The target is archaeal ribonuclease P protein component 1.

Target sequence: MQLNRKDVIRSELIGTTIKIVDSKNPSLIGNEGKIIDETKNSFKIAYNDKTKVVLKEQITFDIKFKNQTIRVDGKLFVGKPEDRIKK

Starting nanobody (VHH), numbered sequentially along the chain: DVQLVESGGGLVQPGGSLRLSCAASGRTSSINAMGWFRQAPGKAREFVVAITREGATIDAVSLEGRFTISRDNAKNTVYLQINSLRPEDTAVYYCASSSSGGILKMVSEEGVDYWGQGTLVTVSS

Backbone model:
């Protein structure tokens, strides 16, 4: 059975829309965008027609699911996505 | 398989506090995350909090930080501390575990691999 690349991405934060609610960089606060890529220490976030790379440890953000909003500290996701799944 | 057994439910007054426990047994080494859901009468079951094996947590923003999860790794037990109880917190509280994926998998019922039987918390007005 072929591993579905989209399932791997969706099992992590890729594709989720987030809102930054706190950051050491105040210009990031209030920004809302989709996580399109992730490294050990950073997210790449799409805002309209632009992308930005933000450090996970420097943000607190909200993830919106259908009926709930979940607030997370970006430090929780430091590390490669595949390493977090195996833990 | 994993077995989850909740305890600590009961009747409490508004403003009070309650601590729930969930002991895991069986194939506990396969557990990636544990957490709590709740189901109020006539409502869908909703996510409350979750914790990873390493102790990192996530929680529902609507609960305003009144719900705190903690873990005793030696006992394979998680605890749910509920403070400032309100009548709307009346629900059956379910322990849940996931054996795969990251902690965000715990936010939906479809991401849960094993459920406990539930423990009733009643907050009287």

All structures and binding outcomes described here are computed predictions, not measurements.

The mutation E54D, in CDR2 of the binder, leaves computed binding essentially unchanged. Neither Glu54 nor the shorter Asp54 holds a persistent contact with the target. Binder Asn32 comes to rest against target Lys87, without evident benefit, and the starting sequence remains the working design.

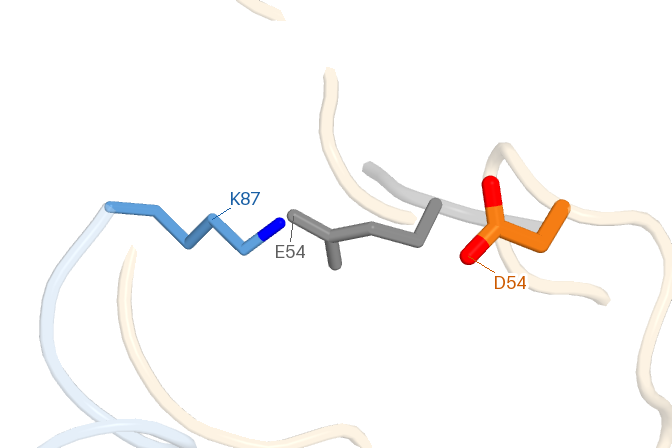
E54D near target Lys87, with the old side chain in gray, the new one in orange and the target residue in blue. Only one of the repeated predictions is pictured each time, with dashes for its possible hydrogen bonds; some don't hold up in repeat predictions, and the text doesn't count them.

With T57P/I58E, also in CDR2, the modelled interface deteriorates sharply, and the variant is dropped. Before mutation, binder Thr57 grazes target Leu76, and Ile58 lies against Ile70 and Val72 on a target strand. The variant cannot be placed reliably on the target. A carboxylate facing that nonpolar patch is probably costly, and proline may distort the backbone, but their effects cannot be separated.

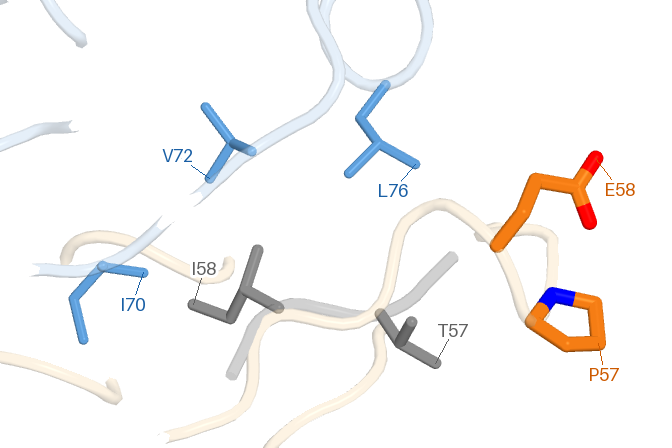
T57P/I58E superimposed on the earlier design's pose, with target Ile70, Val72 and Leu76.

The CDR2 variant A56Y is expected to be a stronger binder and becomes the working design. Binder Ala56 contacts only Leu76 on a target helix, whereas Tyr56 also reaches the neighbouring Lys75. An aromatic ring can lie along a leucine and the aliphatic stem of a lysine, although this comparison alone does not establish the added packing as the cause.

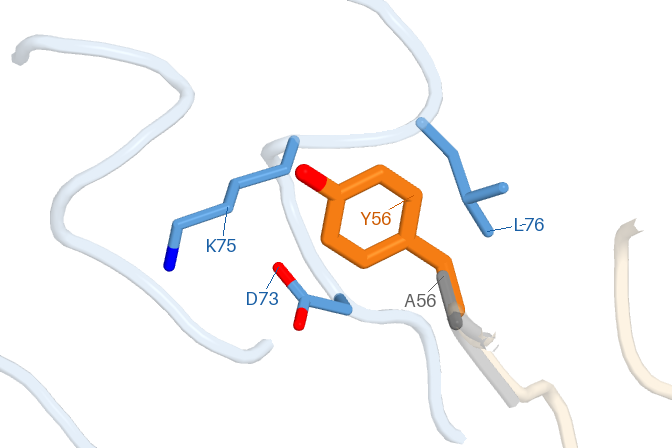
A56Y with target Asp73, Lys75 and Leu76, the previous binder superimposed on the new pose.

K105R/V107R, in CDR3, sends computed binding down steeply and is not kept. In the working design, Lys105 has no lasting target contact, while Val107 sits against target Phe65 and Ile70. No dependable binding geometry emerges for the variant. Placing a long, charged arginine on that hydrophobic surface seems the likelier cause, though neither mutation is tested alone.

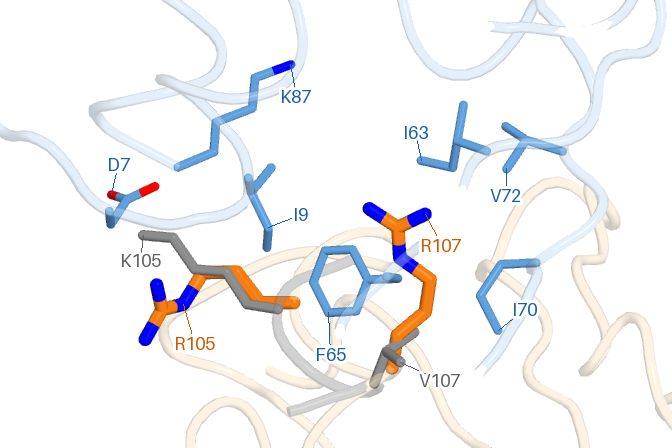
K105R/V107R overlaid on the earlier design's pose, with target residues including Ile63, Phe65, Ile70 and Val72.

Y56G, in CDR2, makes little difference to computed binding, so Tyr56 stays. Binder Gly56 only brushes target Leu76 and no longer packs against Lys75. In CDR3, Ile103 loses its packing against target Leu76, while Leu104 gains target Glu12 and Phe65, which may compensate. Because glycine does about as well as tyrosine, side-chain bulk alone cannot explain the earlier advantage over alanine.

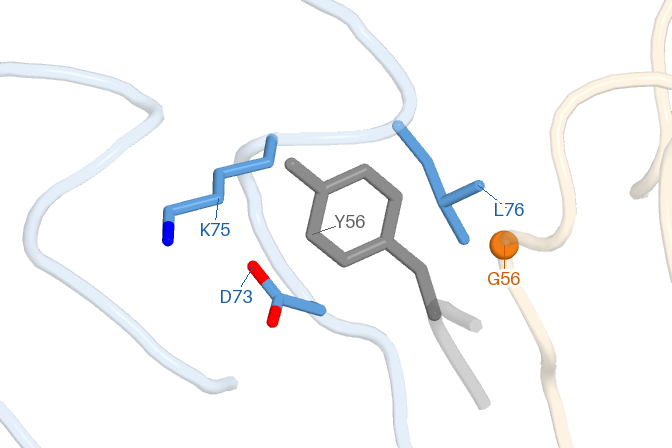
Y56G beside target Asp73, Lys75 and Leu76.

Computed binding holds steady with the CDR2 mutation D59E, which is not carried forward. Binder Asp59 and Glu59 make the same main-chain hydrogen bond to the backbone of target Arg71, an interaction that should depend little on side-chain length. Binder Asn32 adds packing against target Lys87 and a hydrogen bond to its backbone, with no net gain.

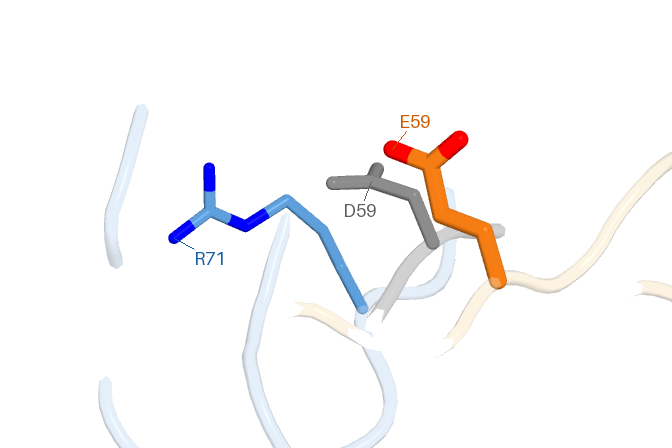
D59E next to target Arg71.

When E54G is introduced into CDR2, the modelled interface improves, and the mutation joins the working design. Binder Glu54 has no stable partner, but the pose shifts in the variant and Gly54 forms a backbone-to-backbone hydrogen bond with Lys87, the last residue of the target chain. Binder Thr52 also hydrogen bonds to that backbone, and Thr52 and Tyr56 pack against the lysine. The small size and conformational freedom of glycine plausibly permit this closer approach.

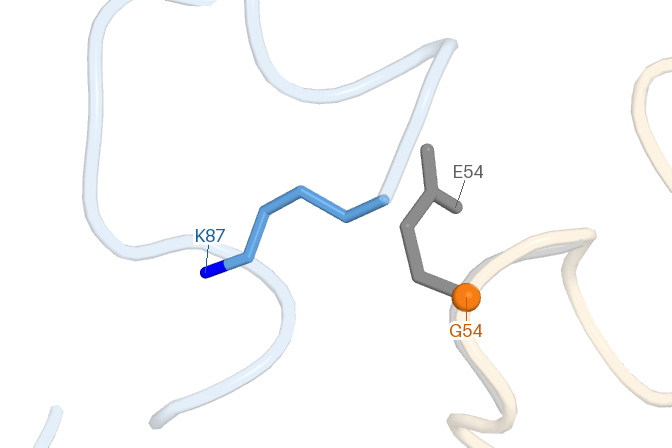
E54G and target Lys87, with the previous binder overlaid on the new pose.

The CDR3 variant I103S is expected to be a weaker binder and is set aside. Binder Ile103 makes only glancing contact with target Glu12 and Leu76, whereas Ser103 settles against target Leu76 and Phe77. Binder Ile58 also gains Leu76, but Thr52 and Gly54 lose their hold on target Lys87. A small polar residue may suit this hydrophobic surface poorly, and the lost CDR2 hydrogen bonds may add to the cost.

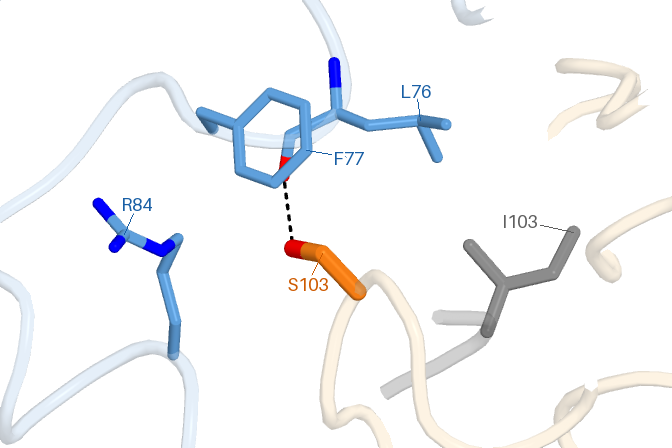
I103S with target Leu76, Phe77 and Arg84, the previous binder superimposed on the new pose.

D59N/I103F, spanning CDR2 and CDR3, leaves computed binding about level and is not adopted. Binder Asn59 preserves the backbone hydrogen bond with target Arg71. Binder Phe103 bonds through its main chain to target Glu12 and lies among target Ile63, Ile70, Val72 and Phe77. It appears to take over surface from its neighbours, since binder Leu104 loses Ile63 and Phe77, and binder Ile58 trades Ile70 for Leu76. Binder Ser108 also meets target Phe65, and binder Glu110 forms a salt bridge with target Lys66, but gains and losses seem to cancel.

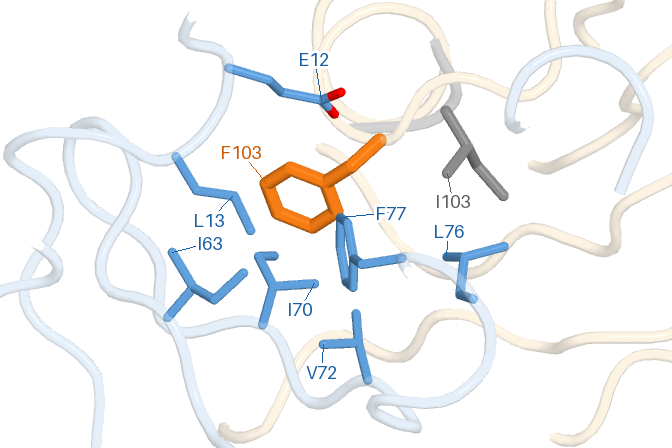
I103F among target Glu12, Leu13, Ile63, Ile70, Val72, Leu76 and Phe77.

Computed binding goes up with I58F in CDR2, and this variant becomes the working design. Binder Phe58 rests on target Ile70 and Val72 just as isoleucine does, and its broader ring may cover this nonpolar patch more fully. Elsewhere, binder Asn32, Ala33 and Tyr56 gain contact with target Lys86, Ile85 and Asp73, respectively. The improvement comes despite lost packing of binder Thr52 against target Lys87 and of binder Leu104 against target Phe77.

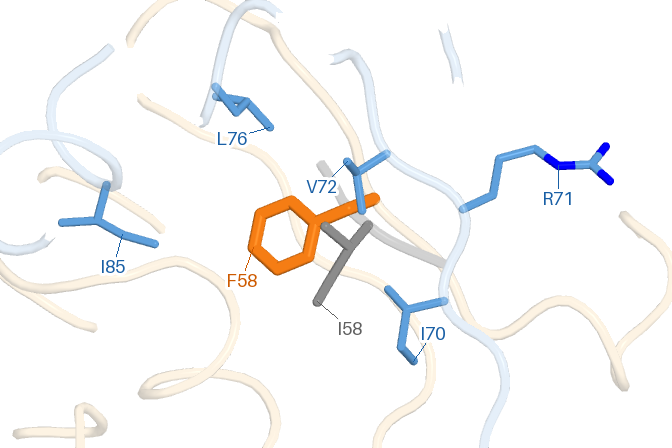
I58F with target Ile70, Arg71, Val72, Leu76 and Ile85.

G54Y, in CDR2, brings computed binding down, so Gly54 is retained. The backbone hydrogen bond to target Lys87 disappears, and Tyr54 finds no lasting contact in its place. Binder Asn32 also withdraws from target Ile85 and Lys86, and binder Ala33 from Ile85. Glutamate, aspartate and tyrosine all fail to engage the target here, suggesting that the position contributes through its backbone and does so best without a side chain.

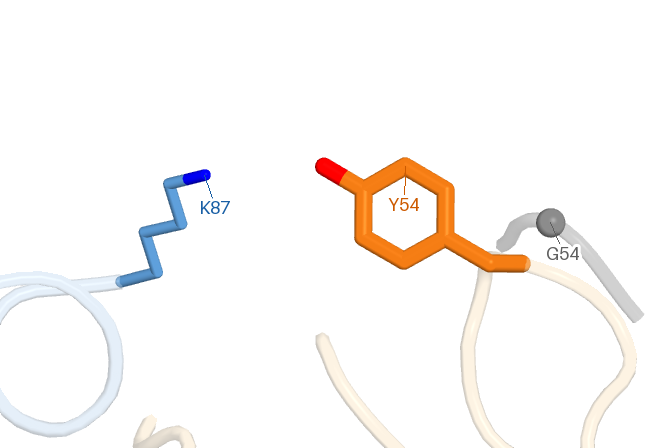
G54Y near target Lys87.

The CDR3 mutation L104P causes the modelled interface to deteriorate severely and is discarded. Binder Leu104 nestles against target Glu12, Leu13, Ile63 and Phe65, and its backbone hydrogen bonds to Glu12. Pro104 keeps only the packing with Glu12 and Phe65. Binder Ala33 and Ser108 also lose target Ile85 and Phe65, respectively. Proline has no amide hydrogen to donate and lacks the reach of leucine, and either shortcoming could account for the loss.

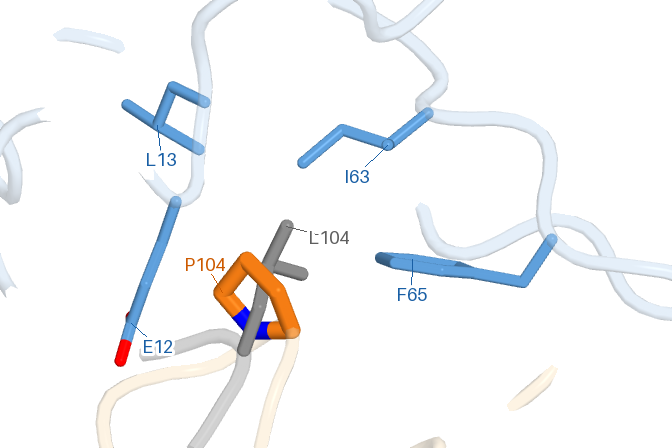
L104P with target Glu12, Leu13, Ile63 and Phe65.

With N32Y/S100D, in CDR1 and CDR3, the modelled interface improves, and both mutations enter the working design. Binder Asn32 contacts target Ile85 and Lys86, whereas Tyr32 lies against Ile85 and Lys87. Binder Ser100 skims target Glu82, Ile85 and Lys86, but Asp100 has no persistent partner, and binder Ala33 loses Ile85. The ring may pack better on the end of the target chain, or the acid may complement the nearby lysines at a distance, but neither mutation can be credited individually.

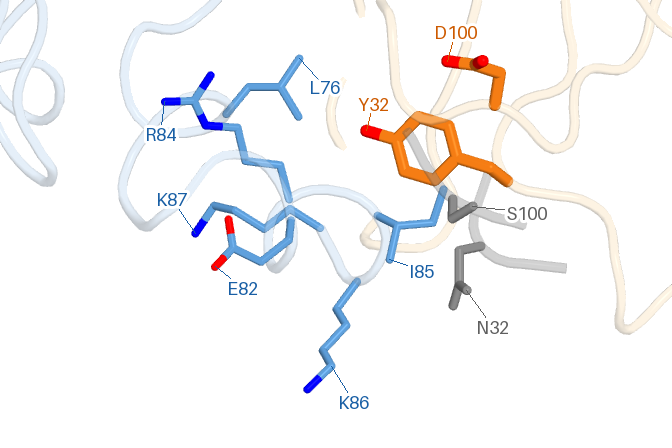
N32Y/S100D with target Leu76, Glu82, Arg84, Ile85, Lys86 and Lys87.

V107A, in CDR3, is expected to give a much weaker binder, and Val107 stays. Binder Ala107 still touches target Phe65 and Ile70, so the identity of its partners does not explain the drop. One possibility is that the branched valine fills space against these hydrophobic side chains that a lone methyl group leaves empty.

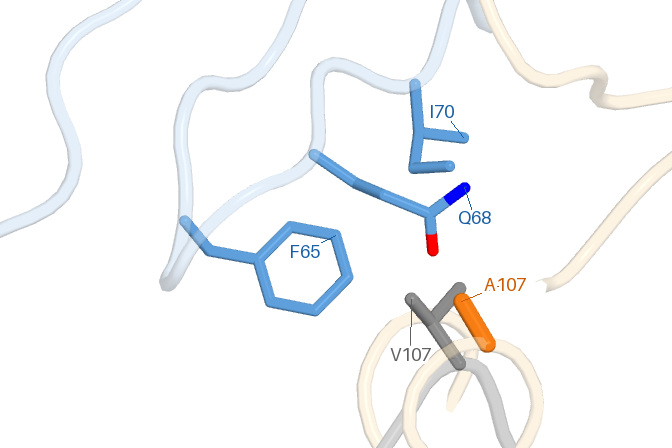
V107A beside target Phe65, Gln68 and Ile70.

The CDR3 variant G101E is expected to bind about as well as the working design and does not replace it. Glu101 turns a marginal contact with target Ile85 into packing. Binder Arg53 also hydrogen bonds to the Ile85 backbone, and binder Ile103 reaches target Val72. The position evidently has room for a side chain, but the added contacts bring no clear predicted advantage.

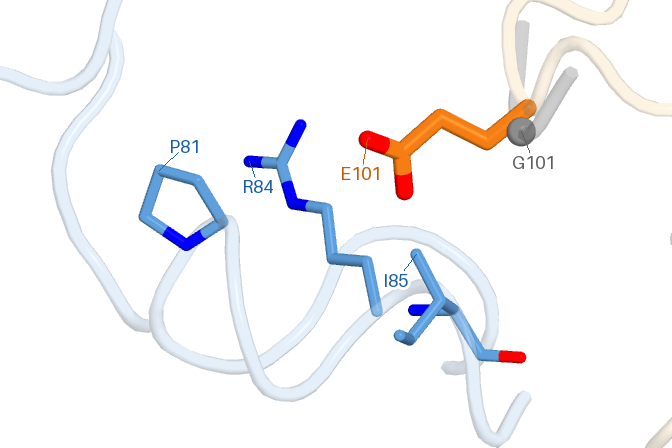
G101E with target Pro81, Arg84 and Ile85.

Computed binding goes down sharply with I103R in CDR3, and the mutation is rejected. In the working design, Ile103 now rests on target Leu76 and Phe77 and makes a main-chain hydrogen bond to target Glu12. Arg103 keeps the packing but loses that bond and comes up against target Arg84, where the like charges probably repel. Binder Leu104 exchanges target Ile63 for Val72 and Phe77, while binder Thr52 and Ser108 lose target Leu76 and Phe65, respectively.

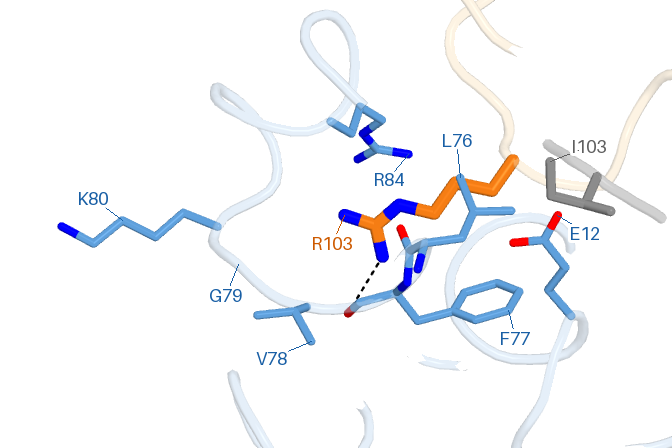
I103R with target residues including Glu12, Leu76, Phe77 and Arg84.

G102H, at the adjacent CDR3 position, has no appreciable effect on computed binding, and the working design keeps glycine. Binder Gly102 hardly reaches target Glu12, whereas His102 leans against it. No other contacts change, suggesting that the ring is accommodated without contributing much.

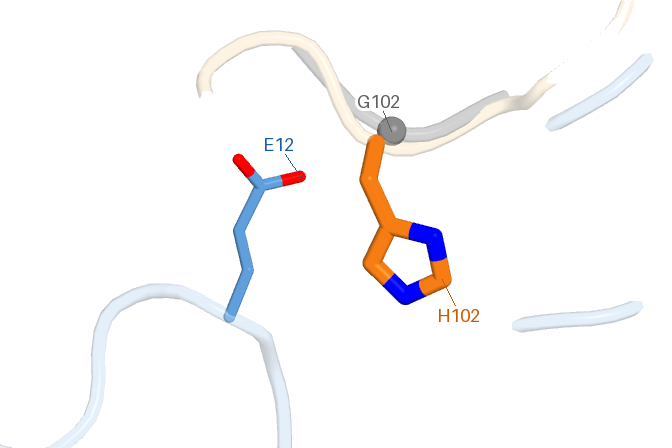
G102H next to target Glu12.

With R53K/I103Y, in CDR2 and CDR3, the modelled interface deteriorates greatly, and neither mutation is kept. Binder Arg53 lightly touches target Ile85 and Lys87, and Lys53 only the latter. Binder Tyr103 gives up target Leu76 and the bond to Glu12, lying instead against target Leu13, Phe77 and Arg84 and hydrogen bonding to that arginine. Binder Leu104 gains target Phe77 but loses its packing and hydrogen bond with Glu12, and binder Thr52 leaves target Leu76. This variant alone cannot apportion the loss between the mutations.

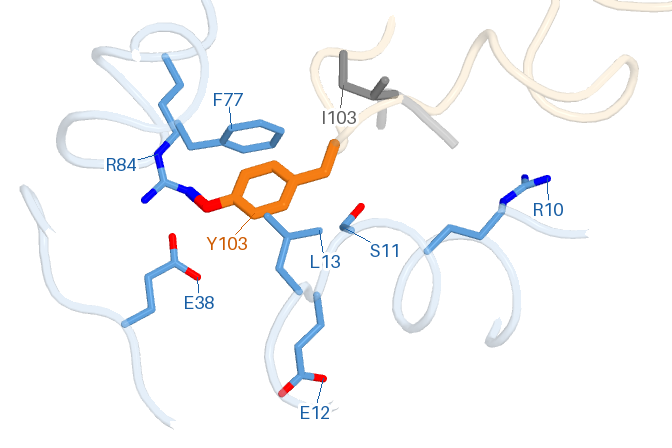
I103Y with target residues including Glu12, Leu13, Phe77 and Arg84, the previous binder overlaid on the new pose.

I103Y on its own is expected to produce a far weaker binder and is not retained, so the tyrosine suffices for a large loss without R53K. Binder Tyr103 contacts target Leu76 and Arg84 and hydrogen bonds to the Leu76 backbone, while binder Leu104 takes over target Phe77. Again, binder residues 103 and 104 lose their hold on target Glu12, and Thr52 leaves target Leu76. Since phenylalanine is tolerated, albeit in an earlier design and alongside D59N, the hydroxyl may be drawing the loop out of position toward polar partners.

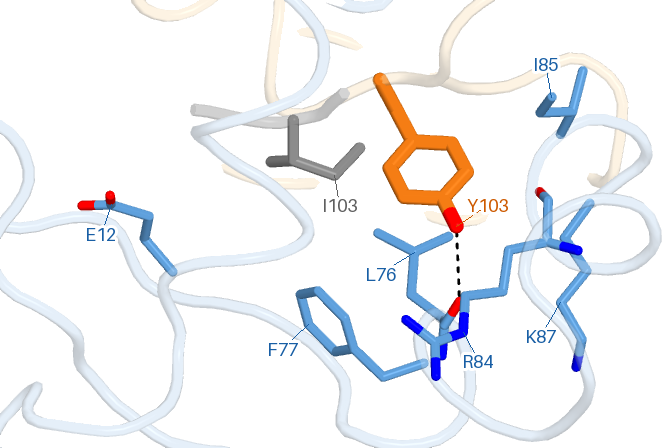
I103Y with target Glu12, Leu76, Phe77, Arg84, Ile85 and Lys87.

The best design overall carries N32Y/E54G/A56Y/I58F/S100D. It is expected to be a much stronger binder than the starting nanobody, and its interface is predicted with confidence.

Final sequence: DVQLVESGGGLVQPGGSLRLSCAASGRTSSIYAMGWFRQAPGKAREFVVAITRGGYTFDAVSLEGRFTISRDNAKNTVYLQINSLRPEDTAVYYCASSSDGGILKMVSEEGVDYWGQGTLVTVSS

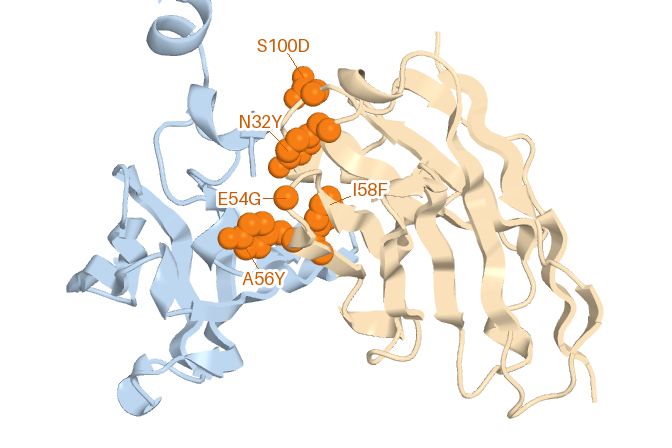
The whole final complex, with the target in pale blue, the binder in pale orange and side chains that differ from the start as orange spheres.

Against this target, the predictions favor a binder that covers the hydrophobic surface with well-fitted nonpolar side chains. Binder Phe58 lies on target Ile70 and Val72, where it outperforms isoleucine, and binder Val107 lies on target Phe65 and Ile70, where alanine appears too small. Binder Leu104 covers target Leu13, Ile63 and Phe65, and binder Ile103 covers target Leu76 and Phe77.

The favored design surrounds this core with backbone hydrogen bonds. Binder Asp59 and the framework residues Val61 and Phe47 bond to target Arg71, Thr69 and Gln68, respectively, and the main chain of binder residues 103 and 104 engages target Glu12. Glycine is preferred at binder position 54, where it joins Thr52 in holding the backbone of target Lys87. Binder Tyr32 and Tyr56 also rest on that lysine, although the former is tested only with Asp100 and the latter is matched by glycine in an earlier design. Binder positions 59, 101 and 102 tolerate the substitutions tried.

The predictions disfavor serine, arginine or tyrosine at binder position 103, proline at 104, a smaller side chain at 107 and a bulky one at 54. Charge at 58 or 107 also looks unfavorable, though that evidence comes only from paired mutations. Extra contacts alone often leave computed binding unchanged, and they are best sought while keeping the hydrophobic core and its backbone hydrogen bonds intact.